# Shaping a minibinder for the thioesterase THEM4

The target is acyl-coenzyme A thioesterase THEM4 from the Terrabacteria group: MTVSLTDDGMCFVCGKNNPIGLKLSFAWEGDDYVTYFTPQPEHQSYAGITHGGLVSTVLDEVMGRNMSSRGLPAVTARMEVRFRHSVPLGDPVRFAARIVRERGKVIDVEATATLTDGRVAAEATGRFLVQEGSLREETPTQPTASANSSK

The starting design is a 70-residue helical minibinder: GDDEAFEAHLNSVPPFAANFEFRVRFSELKRAGDRDGMRRAVRILERLARRRGHPAMLQRAIDKSRAVLQ

Predicted complex (target, then binder):
């Protein structure tokens, strides 16, 4: 099955055009692809606790965008999330992903959500299928060099 | 010193990463009972916020940290 993948800016996690989206930005930190998300009250499940499905959504996104940033758009074939601790509101959470195995069009990725006290609140593994066929054309997806503070 | 290196690092990263790194340091200092260190870290974040045009995210972090120190 061939699927055309288009980014219209409406992604719930990273889309700048999504009025109810999280609008997260992504960057490389060494070998990890990362994003930071500070949950707000509208992101909670129980009072004071970030919805576990939303944590999973950001984990999925950081894993998938790792591949998109390399020009390899992919779809999630499988994801497993282990929730170790609740994610409170109001503090930033670091979501980081790295590829752990590549075999043809199958890519295995791992990700974590880390709290500011050092605890890993959630861990994910994902299997992604790189899409062939109709790939969208867009501006280069490779990370730009970090802007130096002295510019 | 240690504070100078920390400030240089926060200036070298995007604000969202700086916010996270600040909260990590502040939490470590709080666990250690180092309130003078906590106050110095807040002053560093205040300088960063001013350099970056007072982003709402950094201002919220400053306010939250000051409340802890009260």

The site on the target combines strand residues, including Y36, V93, R94 and T114, with loop residues such as S25, G90, D91, P92, L115 and T116. The binder meets it mainly through helix 2, with K64 reaching in from helix 4.

All structures and outcomes here come from prediction, and none has been measured. Each candidate is made from the best design so far, called the reference, and compared with it.

## Candidate 1

Q: On binder helix 2, F16 touches target S25 and Y36, while F20 lies against Y36, P92, V93, R94, L115 and T116. What do F16H and F20M do together?

A: The pair is computed to be strongly unfavorable, and no reliable bound structure emerges. Losing both phenyl rings probably weakens the packing, though neither mutation can be blamed alone.

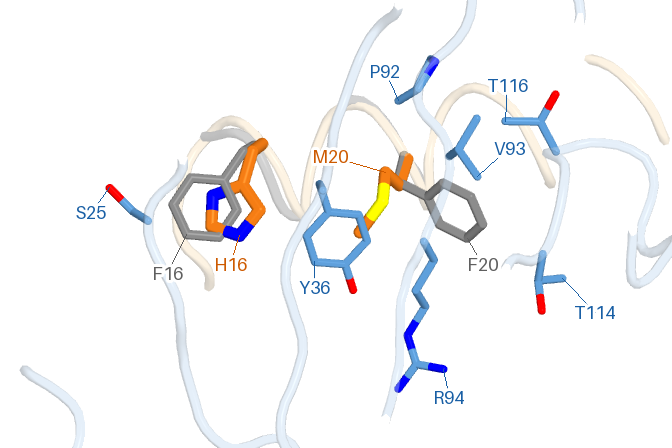
F16H and F20M overlaid on the reference pose near target S25, Y36, P92 and T116, with old side chains gray, new ones orange and target residues blue. These views use one predicted model apiece and draw its polar contacts as dashes; the text counts only contacts that most of the models share.

## Candidate 2

Q: Binder F20 covers the patch around target Y36 and P92, and binder S27 just grazes target T116. How does F20D with S27Q fare?

A: This is expected to be a much weaker binder, and its placement is uncertain. Burying a charged aspartate where a ring sat is a likely cost, although S27Q may contribute.

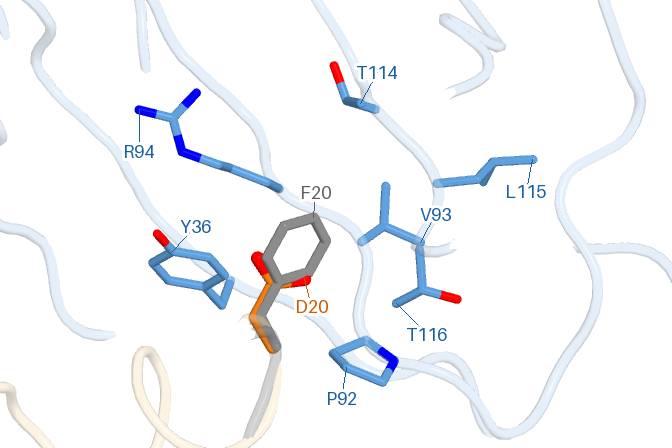
F20D overlaid on the reference pose among target Y36, P92, R94 and T116.

## Candidate 3

Q: K64, on binder helix 4, forms a salt bridge with target D91. What follows from K64R?

A: Predicted binding is about the same, so the reference stays. Arginine keeps the bridge, rests on target G90 and hydrogen-bonds to its backbone, while binder R23 gains packing against D91. These extra contacts bring no evident benefit.

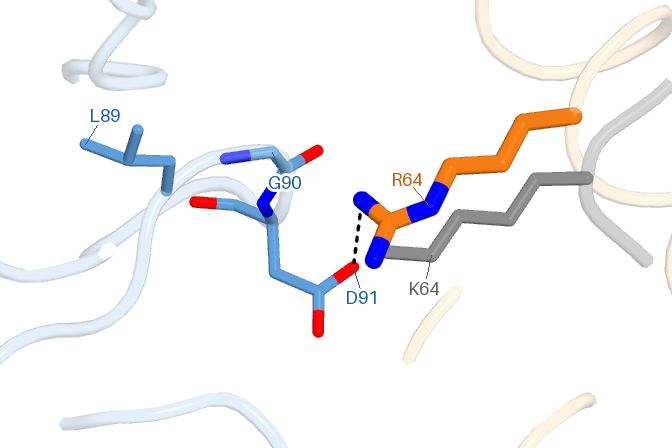
K64R beside target L89, G90 and D91.

## Candidate 4

Q: Binder F16 rests against target S25 and Y36. What happens when F16Y adds a hydroxyl to the ring?

A: The mutation is computed to be neutral and is not kept. Tyrosine retains the contact with Y36 but loses S25, suggesting that touching S25 matters little.

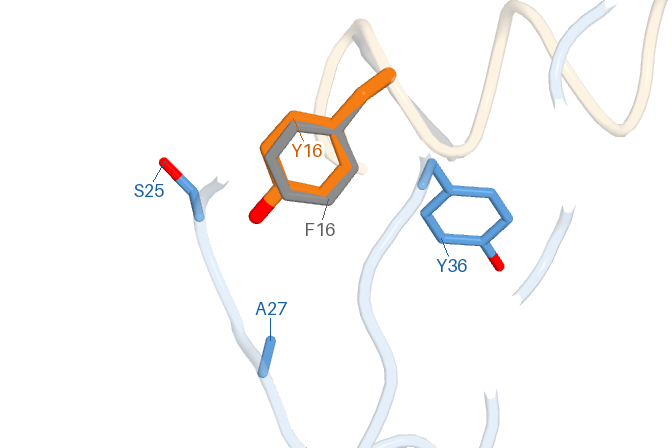
F16Y with target S25, A27 and Y36.

## Candidate 5

Q: Binder V24 leans on target T116, which binder S27 only brushes. What comes of V24R and S27R on helix 2?

A: Expected binding hardly moves, and the reference holds. Binder R27 forms a salt bridge with target D91 and contacts T116, while R24 nearly loses touch with T116. A gain and a loss may be cancelling.

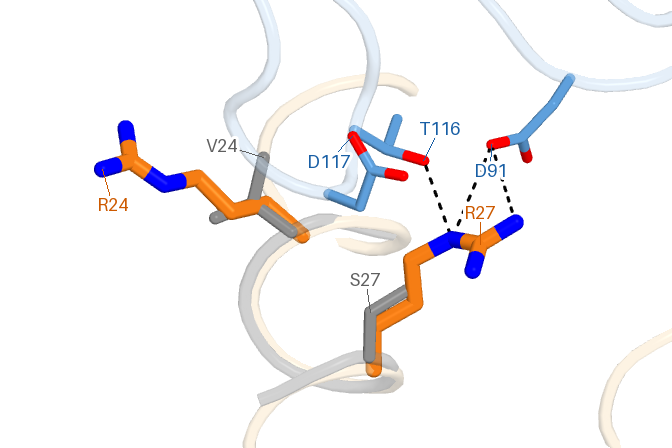
V24R and S27R near target D91, T116 and D117.

## Candidate 6

Q: N11, on binder helix 1, has no lasting target contact, whereas F20 sits amid target Y36, P92 and their neighbors. What do N11T and F20I do?

A: Together they are computed to be highly unfavorable, leaving no dependable pose. Branched isoleucine is hydrophobic but may be unable to reproduce a flat ring's fit. An effect of N11T cannot be excluded.

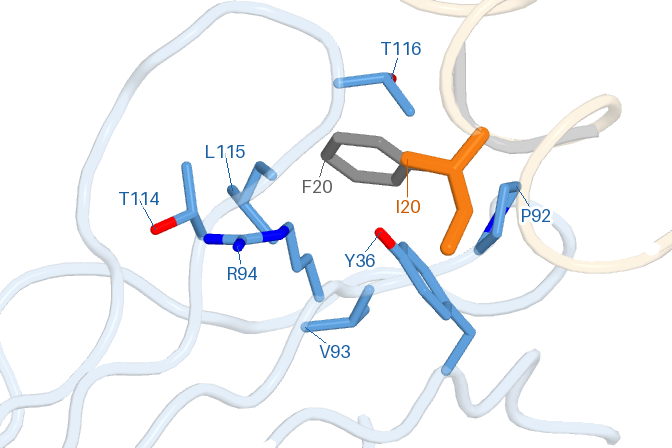
F20I overlaid on the reference pose beside target Y36, P92, V93 and L115.

## Candidate 7

Q: Binder F16, near the start of helix 2, contacts target S25 and Y36. How does F16P fare?

A: It is expected to be a much stronger binder and becomes the reference. Proline touches only Y36, so the contacts alone do not explain the gain. Its rigid ring is often comfortable in a helix's first turn, and may steady the backbone while lying against the target's tyrosine.

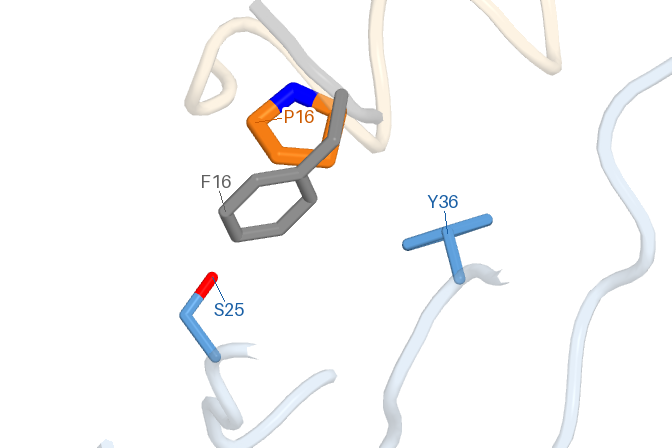
F16P next to target S25 and Y36.

## Candidate 8

Q: Binder F20 now contacts target Y36, P92 to R94, and T114 to T116. L58, on binder helix 4, makes no steady contact with the target. What do F20Y and L58F bring?

A: The pair is computed to be favorable, and both join P16 in the reference. Y20 keeps most of the packing and hydrogen-bonds to the backbone of target T114 and L115. A hydroxyl that satisfies backbone polar groups plausibly explains the gain, but L58F may share the credit.

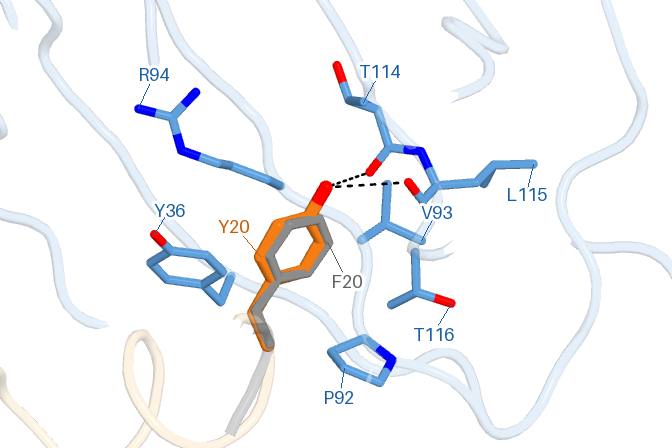
F20Y among target Y36, P92, T114, L115 and T116.

## Candidate 9

Q: D2, on binder helix 1, has no regular partner on the target. What does D2E change?

A: Computed binding is essentially unchanged, and D2 stays. Glutamate carries the same charge and likewise finds no partner.

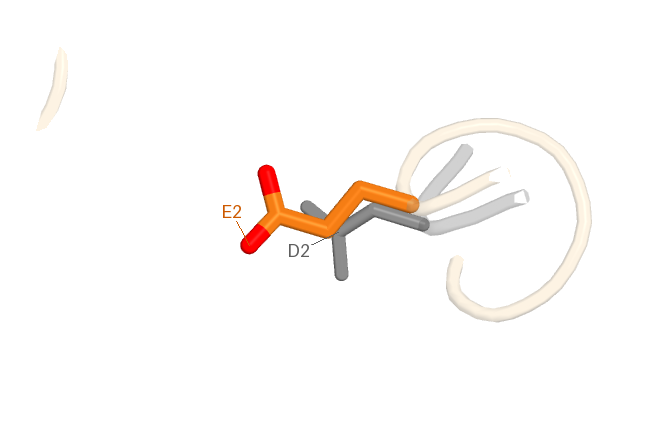
D2E, with no target residue near enough to draw.

## Candidate 10

Q: L45, on binder helix 3, makes no sustained target contact. What is the effect of L45Y?

A: This is expected to be a comparable binder, so the reference stands. Y45 also stays off the target. Elsewhere, binder K64 gains packing on target D91, without apparent benefit.

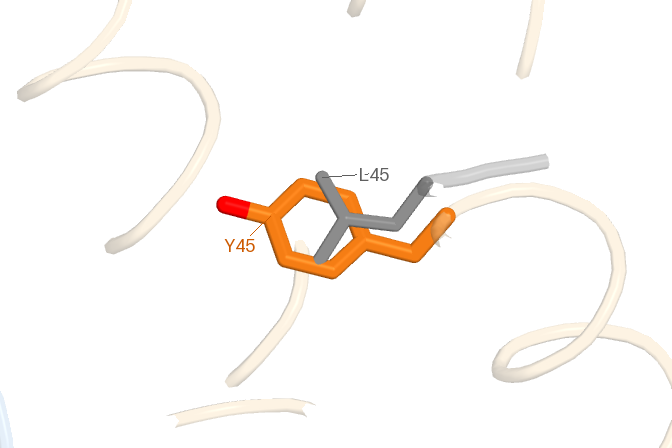
L45Y, with no target residue within drawing range.

## Candidate 11

Q: R23, on binder helix 2, forms a salt bridge with target D91 and lies against P92 and T116. What does R23E do?

A: The charge reversal is computed to be strongly unfavorable. Glutamate still touches P92 and T116 but puts a negative charge beside D91. Repulsion in place of attraction is the likely cause.

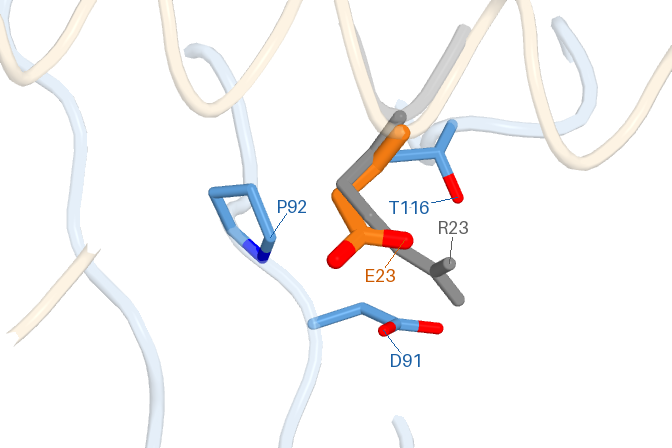
R23E with target D91, P92 and T116.

## Candidate 12

Q: Binder P16 rests on target Y36, and binder R23 engages target D91, P92 and T116. How does P16W with R23L fare?

A: A far weaker binder is expected, with no trustworthy bound arrangement. Tryptophan gives up proline's rigidity and adds bulk, while leucine cannot form a salt bridge. Either or both could be responsible.

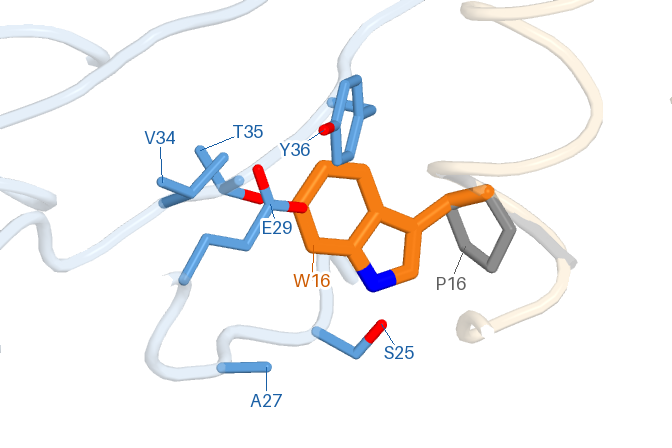
P16W overlaid on the reference pose near target S25, E29, V34 and Y36.

## Candidate 13

Q: Binder Y20 hydrogen-bonds to the backbone of target T114 and L115, and binder R23 pairs with target D91. What follows from Y20F and R23Q?

A: The combination is computed to be unfavorable. Both positions keep their packing, but the backbone hydrogen bonds and the salt bridge disappear. Polar interactions therefore seem to matter, though this candidate cannot separate their contributions.

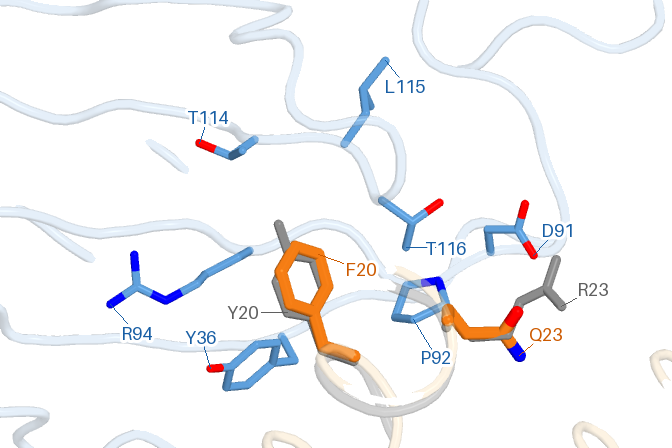
Y20F and R23Q near target Y36, D91, T114 and L115.

## Candidate 14

Q: Binder P16 lies against target Y36. What happens with P16Y?

A: The result is expected to be a much weaker binder, and it cannot be placed reliably on the target. Tyrosine only matched phenylalanine in candidate 4, so this loss fits the idea that proline supplies a backbone shape or compact fit that neither aromatic residue offers.

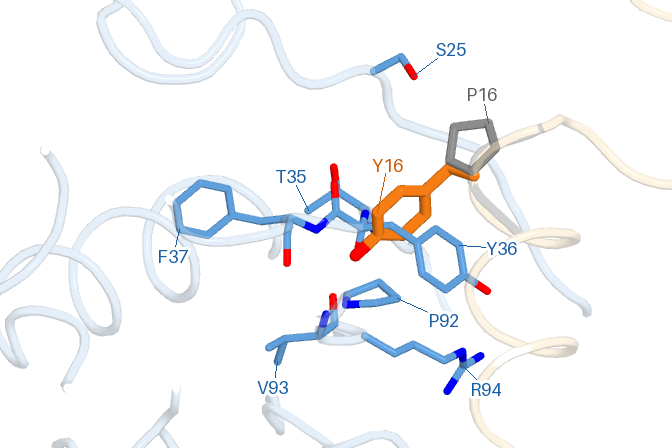
P16Y overlaid on the reference pose near target S25, Y36, F37 and P92.

## Candidate 15

Q: Binder Y20 spans the patch around target Y36 and P92 and bonds to the T114 and L115 backbone. What does Y20L do?

A: This single mutation is computed to be very unfavorable, and no convincing pose remains. Leucine lacks both ring and hydroxyl. Taken with the methionine, aspartate and isoleucine candidates, this suggests that the patch needs an aromatic ring and that hydrophobicity alone is insufficient.

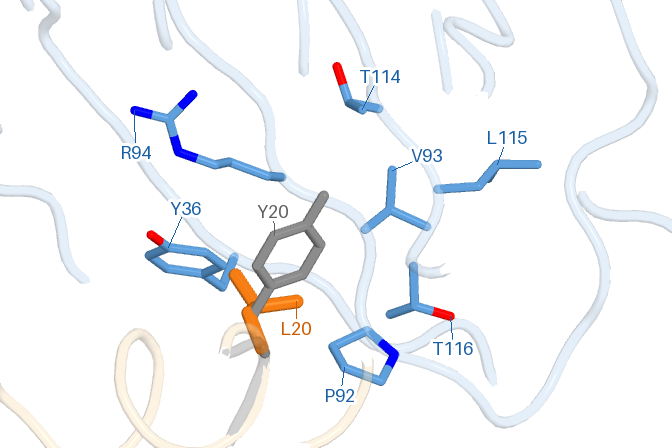
Y20L overlaid on the reference pose among target Y36, P92, T114 and L115.

## Candidate 16

Q: Binder V24 touches target T116, while M57, on binder helix 4, has no persistent target contact. What comes of V24A and M57S?

A: A weaker binder is expected. A24 still reaches T116 and S57 remains off the target, so the contacts give no clear explanation. The smaller side chains might thin the packing at the interface or within the binder.

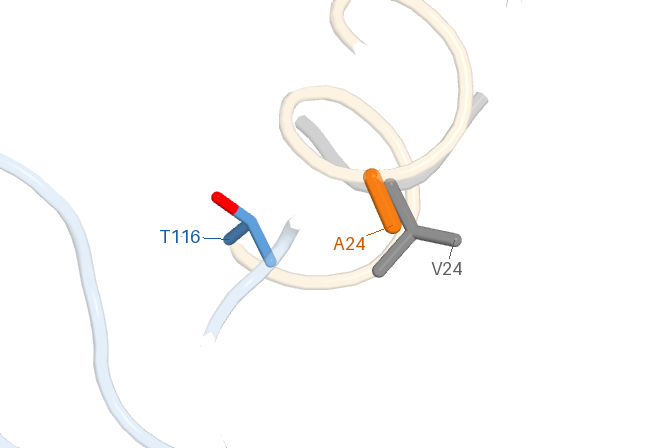
V24A beside target T116.

## Candidate 17

Q: Binder R23 pairs with target D91 and rests along P92 and T116. How does R23Q fare alone?

A: It is computed to be unfavorable. Glutamine preserves the packing but loses the salt bridge, and the penalty is milder than with glutamate, as charge pairing would predict. This loss could also account for candidate 13, leaving the value of binder Y20's hydroxyl unsettled.

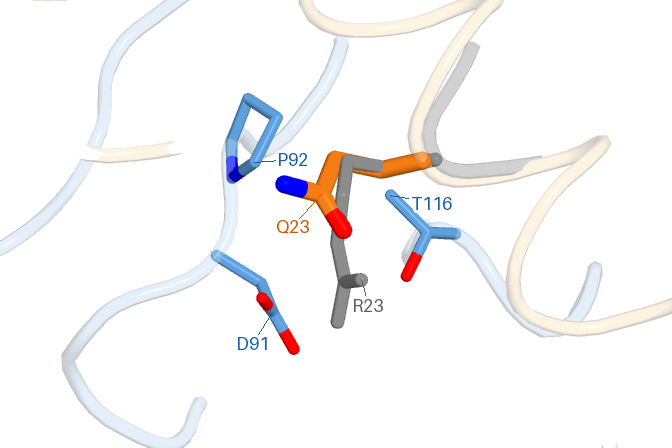
R23Q with target D91, P92 and T116.

## Candidate 18

Q: N19, on binder helix 2, skims target T38 and P92. In the current reference, binder K64 only brushes target L89, G90 and D91. What do N19G and K64I do?

A: They are expected to give a weaker binder. G19 still grazes P92 and I64 settles against G90, changes that do little to explain the loss. Glycine may loosen the helix, or removing a positive charge near D91 may be costly.

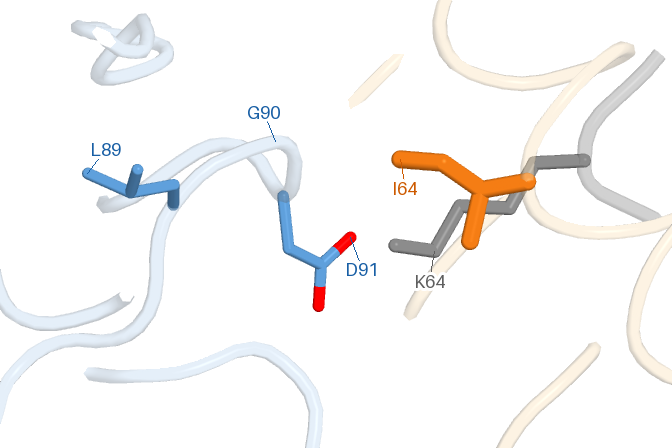
K64I near target L89, G90 and D91.

## The final design

The best design overall is candidate 8, carrying F16P, F20Y and L58F: GDDEAFEAHLNSVPPPAANYEFRVRFSELKRAGDRDGMRRAVRILERLARRRGHPAMFQRAIDKSRAVLQ

It is expected to be a much stronger binder than the starting design, and its interface is predicted with confidence.

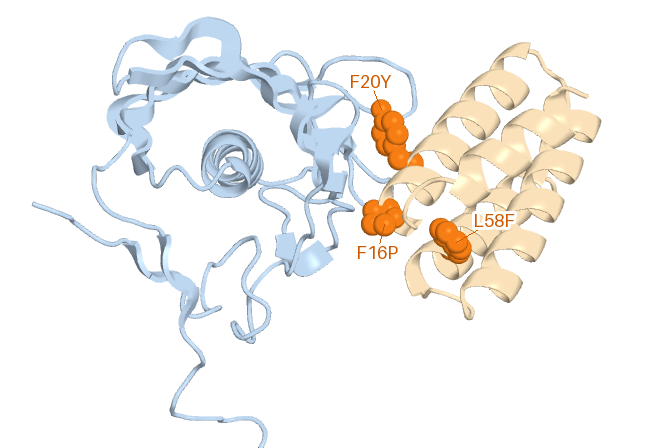
The whole final complex, with the target pale blue, the binder pale orange and the side chains changed by F16P, F20Y and L58F as orange spheres.

## What this target wants from a binder

The predictions favor an interface carried by binder positions 16, 17, 20, 23 and 24, all on helix 2. At position 16 they favor proline, the one mutation that gives a large computed gain by itself. It lies against target Y36, as does the binder's small A17, which is never varied.

At binder position 20 they favor an aromatic ring covering target Y36, P92 to R94, L115 and T116. Tyrosine also reaches the target backbone at T114 and L115, though its advantage over phenylalanine is never isolated. At binder position 23 they favor arginine, whose positive charge meets target D91. Binder V24 supplies modest packing on target T116, with less evidence about what that position requires.

The predictions argue against replacing binder P16 with a bulky aromatic residue, removing the ring at position 20, or neutralizing the charge at position 23, and reversing that charge is costlier still. The pairs V24A with M57S and N19G with K64I are also disfavored. Extra contacts around the edge, such as those from arginine at binder position 27 or 64, bring no net computed gain in these candidates.